The binder covers a surface that runs from the end of a helix through a loop bearing acidic, basic and aromatic side chains, and extends to a neighboring strand and the N-terminal helix. This surface belongs to a transposase IS110-like N-terminal domain-containing protein from the Parcubacteria group, and the binder is a nanobody of 114 residues. None of the binders has been made or tested, so structures and binding effects alike are predictions.

Target sequence: MTTAQKQSCMFVGIDVHKDTHTAVGISPYGEKLFEITVGNYKEDFEALDKKVKEHSGVFSPFFGLEDVRGYGERLSGYLYDKYPVYHVPSILVDRQRQNATHPEKNDSLDALGVAKVMIQNMFHPH

Starting nanobody: QVQLVESGGGLVQVGGSLRLSCVVSGSFSSNSSMGWYRQAPGKRREMVADIFPIDITRYAGSVKGRFTISRDNAKKTSYLQMNNVKPEDTGVYYCRLRSDDTYWGQGTQVTVSS

Co-folded model of the target and the binder:
Amino acid sequence: MTTAQKQSCMFVGIDVHKDTHTAVGISPYGEKLFEITVGNYKEDFEALDKKVKEHSGVFSPFFGLEDVRGYGERLSGYLYDKYPVYHVPSILVDRQRQNATHPEKNDSLDALGVAKVMIQNMFHPH
Amino acid sequence: QVQLVESGGGLVQVGGSLRLSCVVSGSFSSNSSMGWYRQAPGKRREMVADIFPIDITRYAGSVKGRFTISRDNAKKTSYLQMNNVKPEDTGVYYCRLRSDDTYWGQGTQVTVSS
């Protein structure tokens, strides 16, 4: 991705669990734009998409998921056809959590951590 | 009413090049995603390339480095530049437009001959 493309995205990090997913959208400058927790069915994913569209403004959404034990498979399948999706390695999210001011685990901070990791790693292809 | 019309398919020799075009008639938004899919006889339709708003792209591993997707929003058109084609690239190529709904073209045949 170019710098101009990065500056035009809203990055949406998703903390994935068996029955629910927490999404945090941030601006390219790290400003939190929204947070939502949804279930794991199509109507829940439609609610997520509506929330994303309501808060994206001029930004184009770009999703990042930490896929644990395949729990994000339904959500990832829903998003893949509509948006760019980056799969975030769990080891990088764990490092982000350990470096945070509040290293305690919760769904909102984990989702924010996913978004930060995807920004840091999308411009340094491996 | 949205319609997608592919063009540019045909016969091409191994190692050759071909450029596919897809024109959208009707409602179109720069916030839509566009893509190219292909289907060989007896196989599932597979993603070849996607282009998202602000020209973020995604490619199937089998075509990365050989194929390039692009779009011209003013012309409501996506392009697939196919370089260094291989026999396994043979199939029907479908244009896709994704917004709130998904739209498909009728397909254009690409045949790679040795």

Numbering is sequential along each chain and follows no antibody scheme. All substitutions are in the binder, and each variant is built on and compared with the baseline, the best design so far.

## Variant 1: CDR3 charges

The substitutions p.Arg96Trp, p.Arg98Asn and p.Asp100Tyr remove charges from CDR3. Binder Arg96 forms a salt bridge with target Asp81 and hydrogen-bonds to its backbone, Arg98 lies against the like-charged target Lys82, and Asp100 pairs with target Lys53. Taken together, the changes may well make binding far weaker than the baseline's. No reliable binding geometry emerges. Lost charge pairing is a plausible cause, although no substitution is isolated.

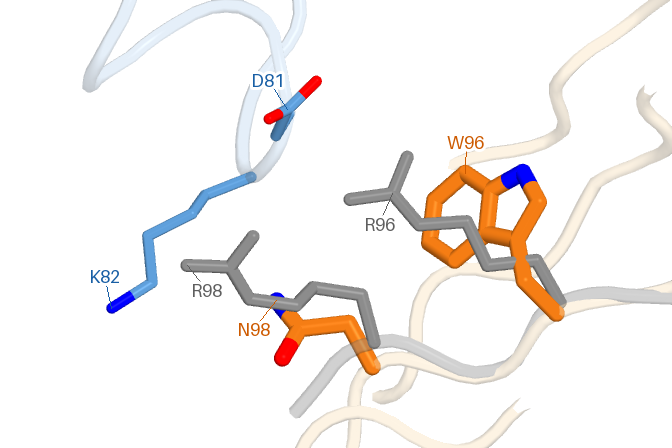
Substitutions p.Arg98Asn and p.Arg96Trp are laid onto the baseline pose near target Asp81 and Lys82, with old side chains gray, new ones orange and target residues blue. In every panel, a dashed line is a polar contact in that particular model; the text counts only contacts that most of the models share.

## Variant 2: Across the CDRs

Here p.Ser33Glu, p.Asp55Val and p.Arg98His replace residues that respectively hydrogen-bond to the target's Lys82 backbone, bond through their main chain to its Gln5, and rest against its Lys82. Adding them to the binder should weaken binding greatly. The nanobody cannot be placed with confidence, perhaps partly because the new glutamate would approach the acidic target Asp81.

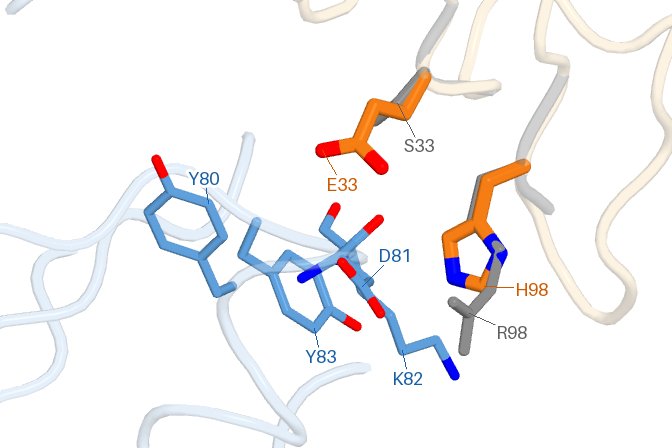
Substitutions p.Arg98His and p.Ser33Glu are overlaid on the baseline pose beside target Asp81 and Lys82.

## Variant 3: Positions 55, 58 and 100

This variant combines p.Asp55His, p.Arg58Tyr and p.Asp100Glu. Binder Arg58 lies against target Tyr80 and hydrogen-bonds to its backbone and side chain, while the aspartates engage target Gln5 and Lys53. The prediction is that it binds much worse. Its orientation is uncertain, but a rigid tyrosine may be unable to reproduce the arginine's hydrogen bonds.

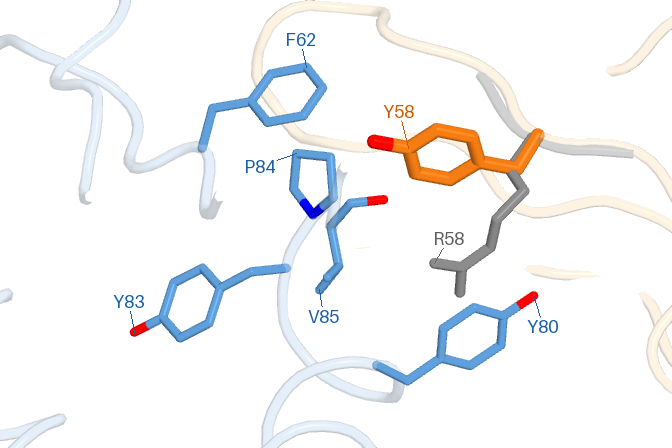
Substitution p.Arg58Tyr is overlaid on the baseline pose near target Tyr80, Tyr83 and Pro84.

## Variant 4: Positions 53, 99 and 100

In p.Pro53Asn, p.Ser99Phe and p.Asp100Gly, the outgoing proline and serine only graze target Ser60 and Lys82, whereas the aspartate pairs with target Lys53. We would expect binding far weaker than the baseline's. No dependable complex results. Removing a proline and introducing a glycine may loosen the loops, besides sacrificing the salt bridge.

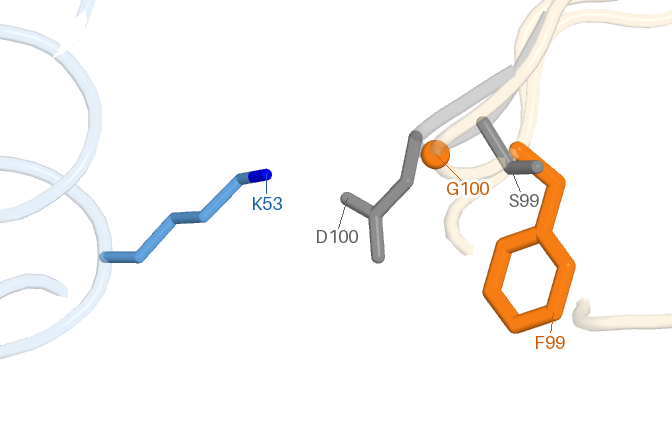
Substitutions p.Asp100Gly and p.Ser99Phe are overlaid on the baseline pose with target Lys53.

## Variant 5: Tyrosine at 54

The substitution p.Ile54Tyr enlarges a CDR2 residue that nestles among target Gln5, Ser8 and Ser60, its backbone bonded to that glutamine. The predicted result is a large loss of affinity. The binding mode becomes unclear, which suggests that an aromatic ring is too bulky for this site.

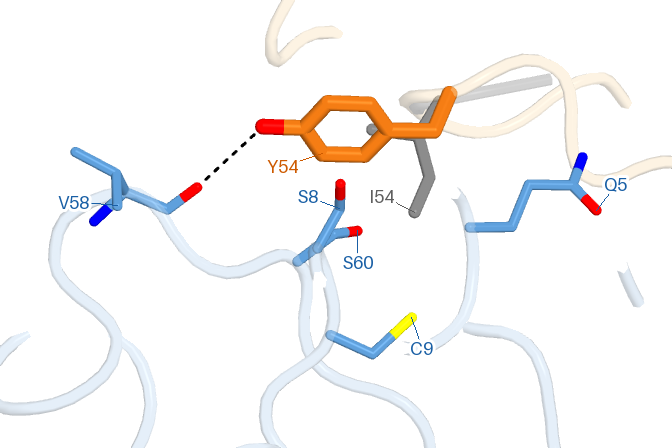
Substitution p.Ile54Tyr is shown among target Gln5, Ser8 and Ser60.

## Variant 6: Serine at 98

With p.Arg98Ser, a small neutral residue replaces the arginine lying against target Lys82. When this is modeled, the complex is stabilized, and the variant becomes the baseline. The new serine contacts target Asp81, which also gains hydrogen bonds from binder Tyr37 and, at its backbone, from binder Ser33. The backbone of binder Ser99 bonds to target Lys82. Relief of charge repulsion may let the surrounding polar groups settle against the target loop.

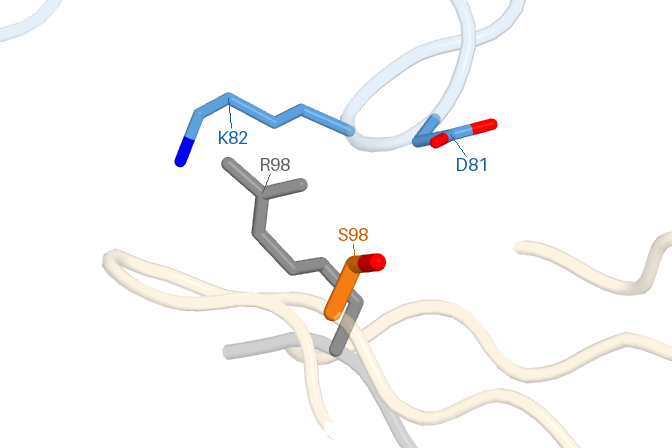
Substitution p.Arg98Ser is shown beside target Asp81 and Lys82.

## Variant 7: Positions 52, 58 and 99

The substitutions are p.Phe52Val, p.Arg58Thr and p.Ser99Gln. The phenylalanine covers target Lys82, Tyr83 and Pro84, the arginine holds target Tyr80, and the serine backbone bonds to target Lys82. As a set, they may well leave the nanobody bound far less tightly than the baseline. No convincing placement is found, possibly because the shorter CDR2 side chains cannot reach the target loop.

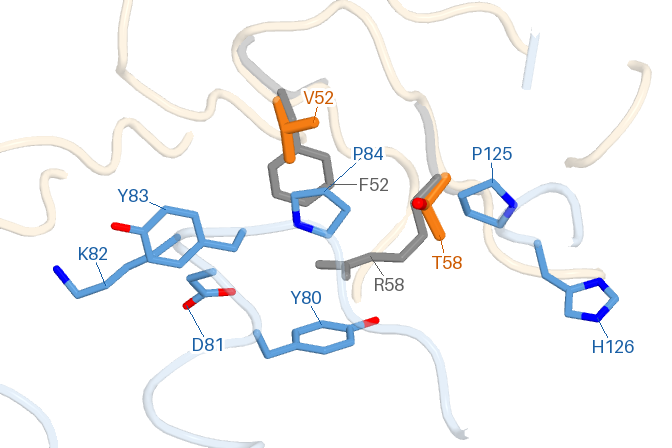
Substitutions p.Arg58Thr and p.Phe52Val are overlaid on the baseline pose along target Tyr80 to Pro84.

## Variant 8: Positions 33, 52 and 56

Here p.Ser33Asn and p.Phe52Trp alter residues facing target Asp81 to Pro84, and p.Ile56Arg replaces a side chain touching target Met1, Phe62 and Pro84. Adding these should make binding much weaker. The resulting geometry is unreliable. Crowding at the loop and a charge on a nonpolar patch are both possible causes.

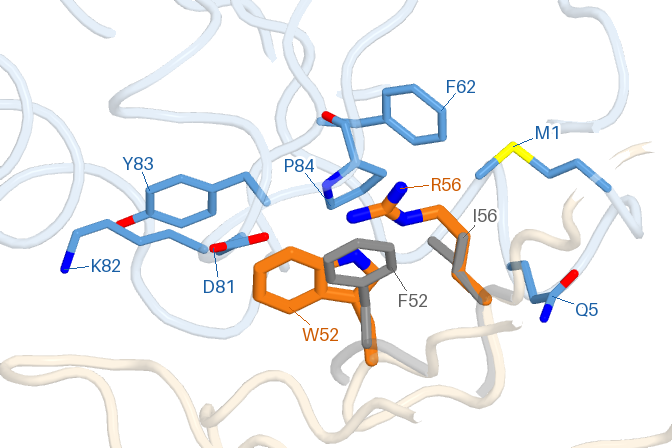
Substitutions p.Phe52Trp and p.Ile56Arg are overlaid on the baseline pose near target Phe62, Tyr83 and Pro84.

## Variant 9: Phenylalanine at 33

The substitution p.Ser33Phe removes the hydroxyl that bonds to the backbone of target Asp81. In short, this variant is predicted to bind far worse. The ring does contact target Asp81 and Lys82, but binder Tyr37 and Ser99 lose their hydrogen bonds, and binder Phe52 parts from the lysine. The added bulk probably holds its neighbors away from the target.

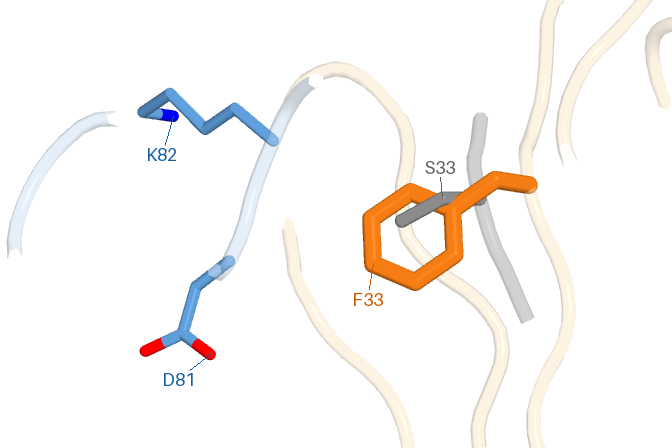
Substitution p.Ser33Phe is shown against target Asp81 and Lys82.

## Variant 10: Valine at 56

With p.Ile56Val, the side chain touching target Met1, Phe62 and Pro84 loses one carbon. We would expect weaker binding than the baseline's. Valine keeps target Phe62 and Pro84 but no longer reaches Met1, so it likely fills this hydrophobic patch less completely.

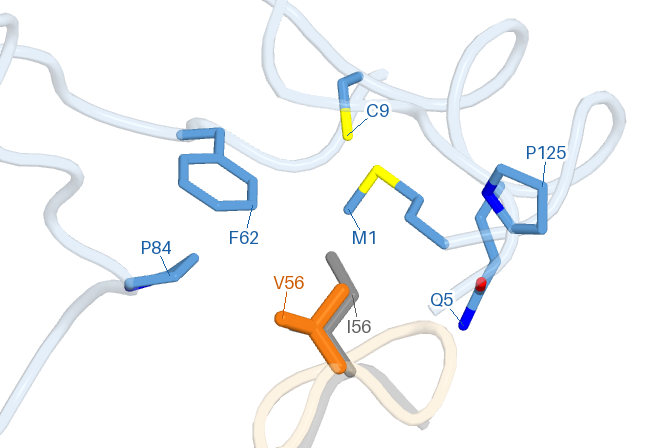
Substitution p.Ile56Val is shown with target Met1, Phe62 and Pro84.

## Variant 11: Arginines at 31, 98 and 102

This variant combines p.Asn31Arg and p.Thr102Arg with the reversion p.Ser98Arg. Of the outgoing residues, only the serine has a steady partner, target Asp81. The predicted result is a gain in affinity, and all three substitutions enter the baseline.

Binder Arg98 and Arg102 form salt bridges with target Asp81 and hydrogen-bond to the backbones of target Tyr78 and Gly77, respectively. Binder Arg31 merely brushes target Ser56 to Val58. Elsewhere in the binder, Ser33 shifts its bond back to the target Lys82 backbone, while Phe52 gains contact with target Asp81 and Tyr37 releases it.

Arginine suits both a carboxylate and the exposed carbonyls at a helix end. Binder Arg98 remains near target Lys82, but a new salt bridge from binder Asp100 to that lysine may offset the repulsion. The benefit cannot be assigned to any one substitution.

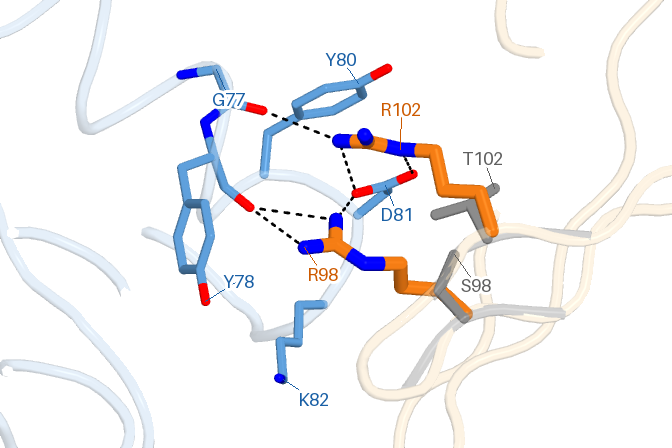
Substitutions p.Ser98Arg and p.Thr102Arg are shown with target Gly77, Tyr78, Asp81 and Lys82.

## Variant 12: Leucine at 52

The substitution p.Phe52Leu removes the ring spanning target Asp81 to Pro84. When it is modeled, the complex is destabilized. Leucine retains only target Asp81 and Pro84, and binder Ile54, Asp55 and Arg102 also shed contacts, although binder Ser33 and Tyr37 gain hydrogen bonds. The flat phenyl ring seems to seat the binder more evenly on the loop.

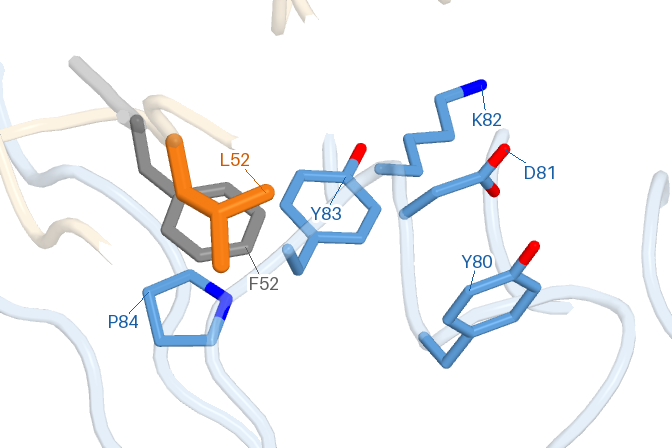
Substitution p.Phe52Leu is shown along target Tyr80 to Pro84.

## Variant 13: CDR3 arginines

Here p.Arg96Ser, p.Arg98Lys and p.Arg102Ser replace the arginines paired with target Asp81. Taken as a whole, the variant may well bind far less tightly than the baseline. Neither serine has a lasting contact, and the lysine touches Asp81 without a salt bridge. Dismantling the positive cluster is the likely cause.

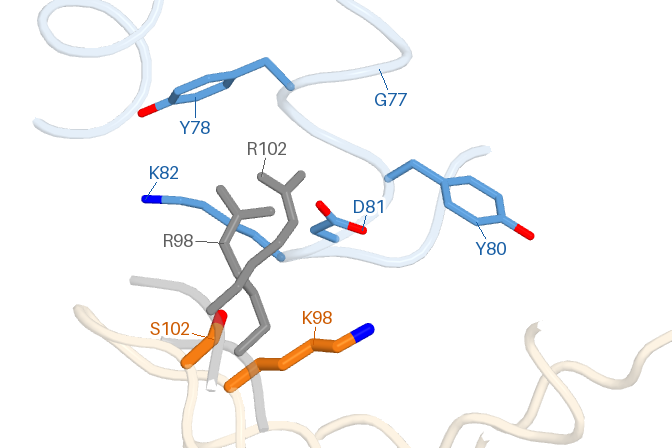
Substitutions p.Arg98Lys and p.Arg102Ser are shown near target Gly77, Tyr78 and Asp81.

## Variant 14: Leucine at 54

With p.Ile54Leu, an isomer replaces the residue resting on target Gln5 and Ser60. Introducing it should make little difference to binding, and the baseline stands. Leucine keeps the backbone bond to target Gln5 and lies against target Ser8 and Ser60, while binder Asp55 loses its bond to the glutamine. An aliphatic residue of equal size apparently fits about as well.

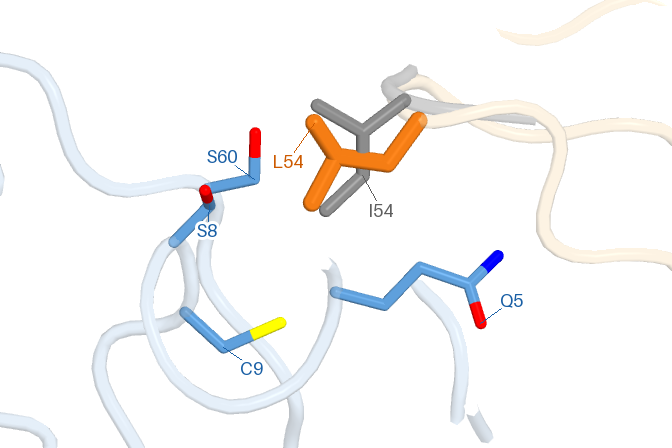
Substitution p.Ile54Leu is shown among target Gln5, Ser8 and Ser60.

## Variant 15: Positions 58, 100 and 102

The substitutions p.Arg58Thr, p.Asp100Asn and p.Arg102Tyr replace, in order, the partners of target Tyr80, of target Lys53 and Lys82, and of target Gly77 and Asp81. The upshot is much worse predicted binding. The new tyrosine hydrogen-bonds to target Asp81 and Lys82, but the threonine and asparagine find no stable partner. Those bonds probably cannot repay the lost salt bridges and packing.

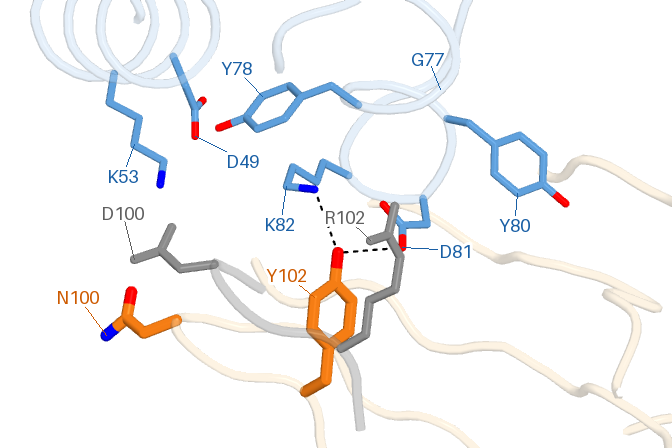
Substitutions p.Arg102Tyr and p.Asp100Asn are shown with target Lys53, Asp81 and Lys82.

## Variant 16: Positions 53, 56 and 98

This variant carries p.Pro53Leu, p.Ile56Leu and p.Arg98Thr. The proline skims target Ser60, the isoleucine covers target Phe62 and Pro84, and the arginine engages target Tyr78, Asp81 and Lys82. We would expect binding to fall far below the baseline's. Without a trustworthy model of the complex, a reshaped CDR2 and lost charge pairing remain equally plausible explanations.

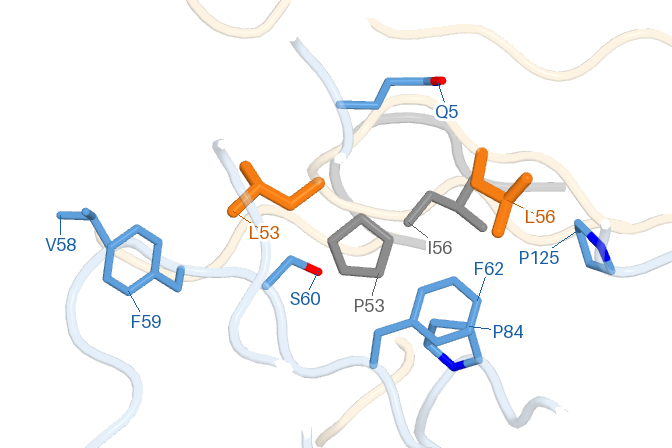
Substitutions p.Ile56Leu and p.Pro53Leu are overlaid on the baseline pose near target Ser60, Phe62 and Pro84.

## Variant 17: Lysine at 96

The substitution p.Arg96Lys changes the cation that engages both the side chain and backbone of target Asp81. Predicted affinity is roughly at parity, so the baseline keeps arginine. Lysine preserves the packing and backbone hydrogen bond, though the salt bridge is lost and nearby contacts shift. A long, positive side chain appears sufficient here.

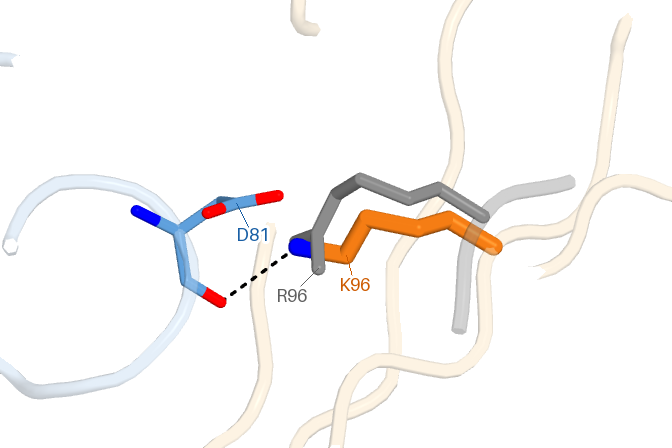
Substitution p.Arg96Lys is shown beside target Asp81.

## Variant 18: Glutamine at 96

With p.Arg96Gln, the same partner of target Asp81 becomes shorter and neutral. When this is modeled, the complex is strongly destabilized. Glutamine makes no persistent contact, and binder Ser33, Phe52 and Arg98 lose interactions. Because lysine causes those same neighboring losses, the difference more likely lies in charge and reach at position 96 itself.

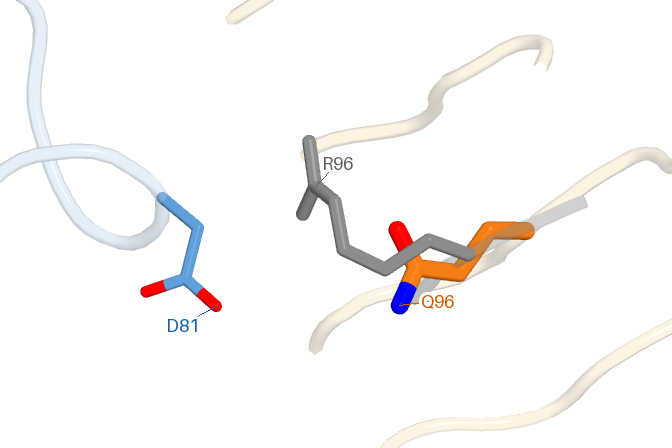
Substitution p.Arg96Gln is shown beside target Asp81.

## Variant 19: Positions 54, 96 and 100

Here p.Ile54Phe, p.Arg96Lys and p.Asp100Thr alter the partners of target Gln5 and Ser60, of target Asp81, and of target Lys53 and Lys82. Taken together, they may well weaken binding severely, and no well-defined complex is obtained. Since the lysine is tolerated alone, suspicion falls on the aromatic ring, the lost aspartate, or both.

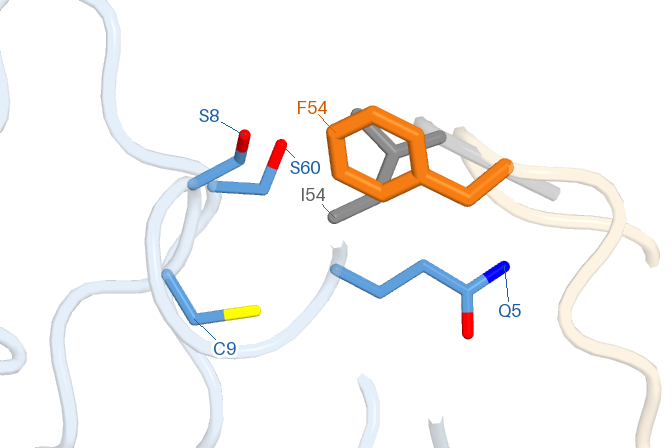
Substitution p.Ile54Phe is shown among target Gln5, Ser8 and Ser60.

## What the target favors

The best design is variant 11, which is predicted to bind far better than the starting nanobody. It differs from the start only by p.Asn31Arg and p.Thr102Arg, since position 98 returns to arginine.

Final nanobody: QVQLVESGGGLVQVGGSLRLSCVVSGSFSSRSSMGWYRQAPGKRREMVADIFPIDITRYAGSVKGRFTISRDNAKKTSYLQMNNVKPEDTGVYYCRLRSDDRYWGQGTQVTVSS

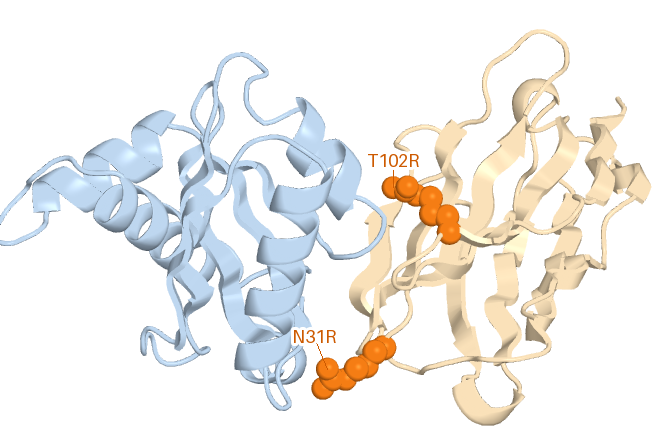
The final complex is shown with the target pale blue, the binder pale orange and side chains that differ from the start as orange spheres.

The predictions favor long, positive side chains at binder positions 96, 98 and 102, gathered around target Asp81 and the adjacent helix end. Position 96 accepts arginine or lysine, but not glutamine. Position 98 depends on context: serine is preferred in the starting background, whereas the best design has arginine, with binder Asp100 pairing with target Lys53 and Lys82.

In CDR2, the modeled interface favors Phe52 across the target loop, isoleucine or leucine at 54 near target Gln5 and Ser60, and isoleucine over valine at 56 against target Phe62 and Pro84. Binder Arg58 holds target Tyr80, although its importance, like that of binder Asp100, is inferred only from combined substitutions. In CDR1, the small Ser33 bonds to the target backbone. The predictions argue against aromatic bulk at binder positions 33 and 54, smaller side chains at 52 and 56, and stripping the positive charge from around target Asp81.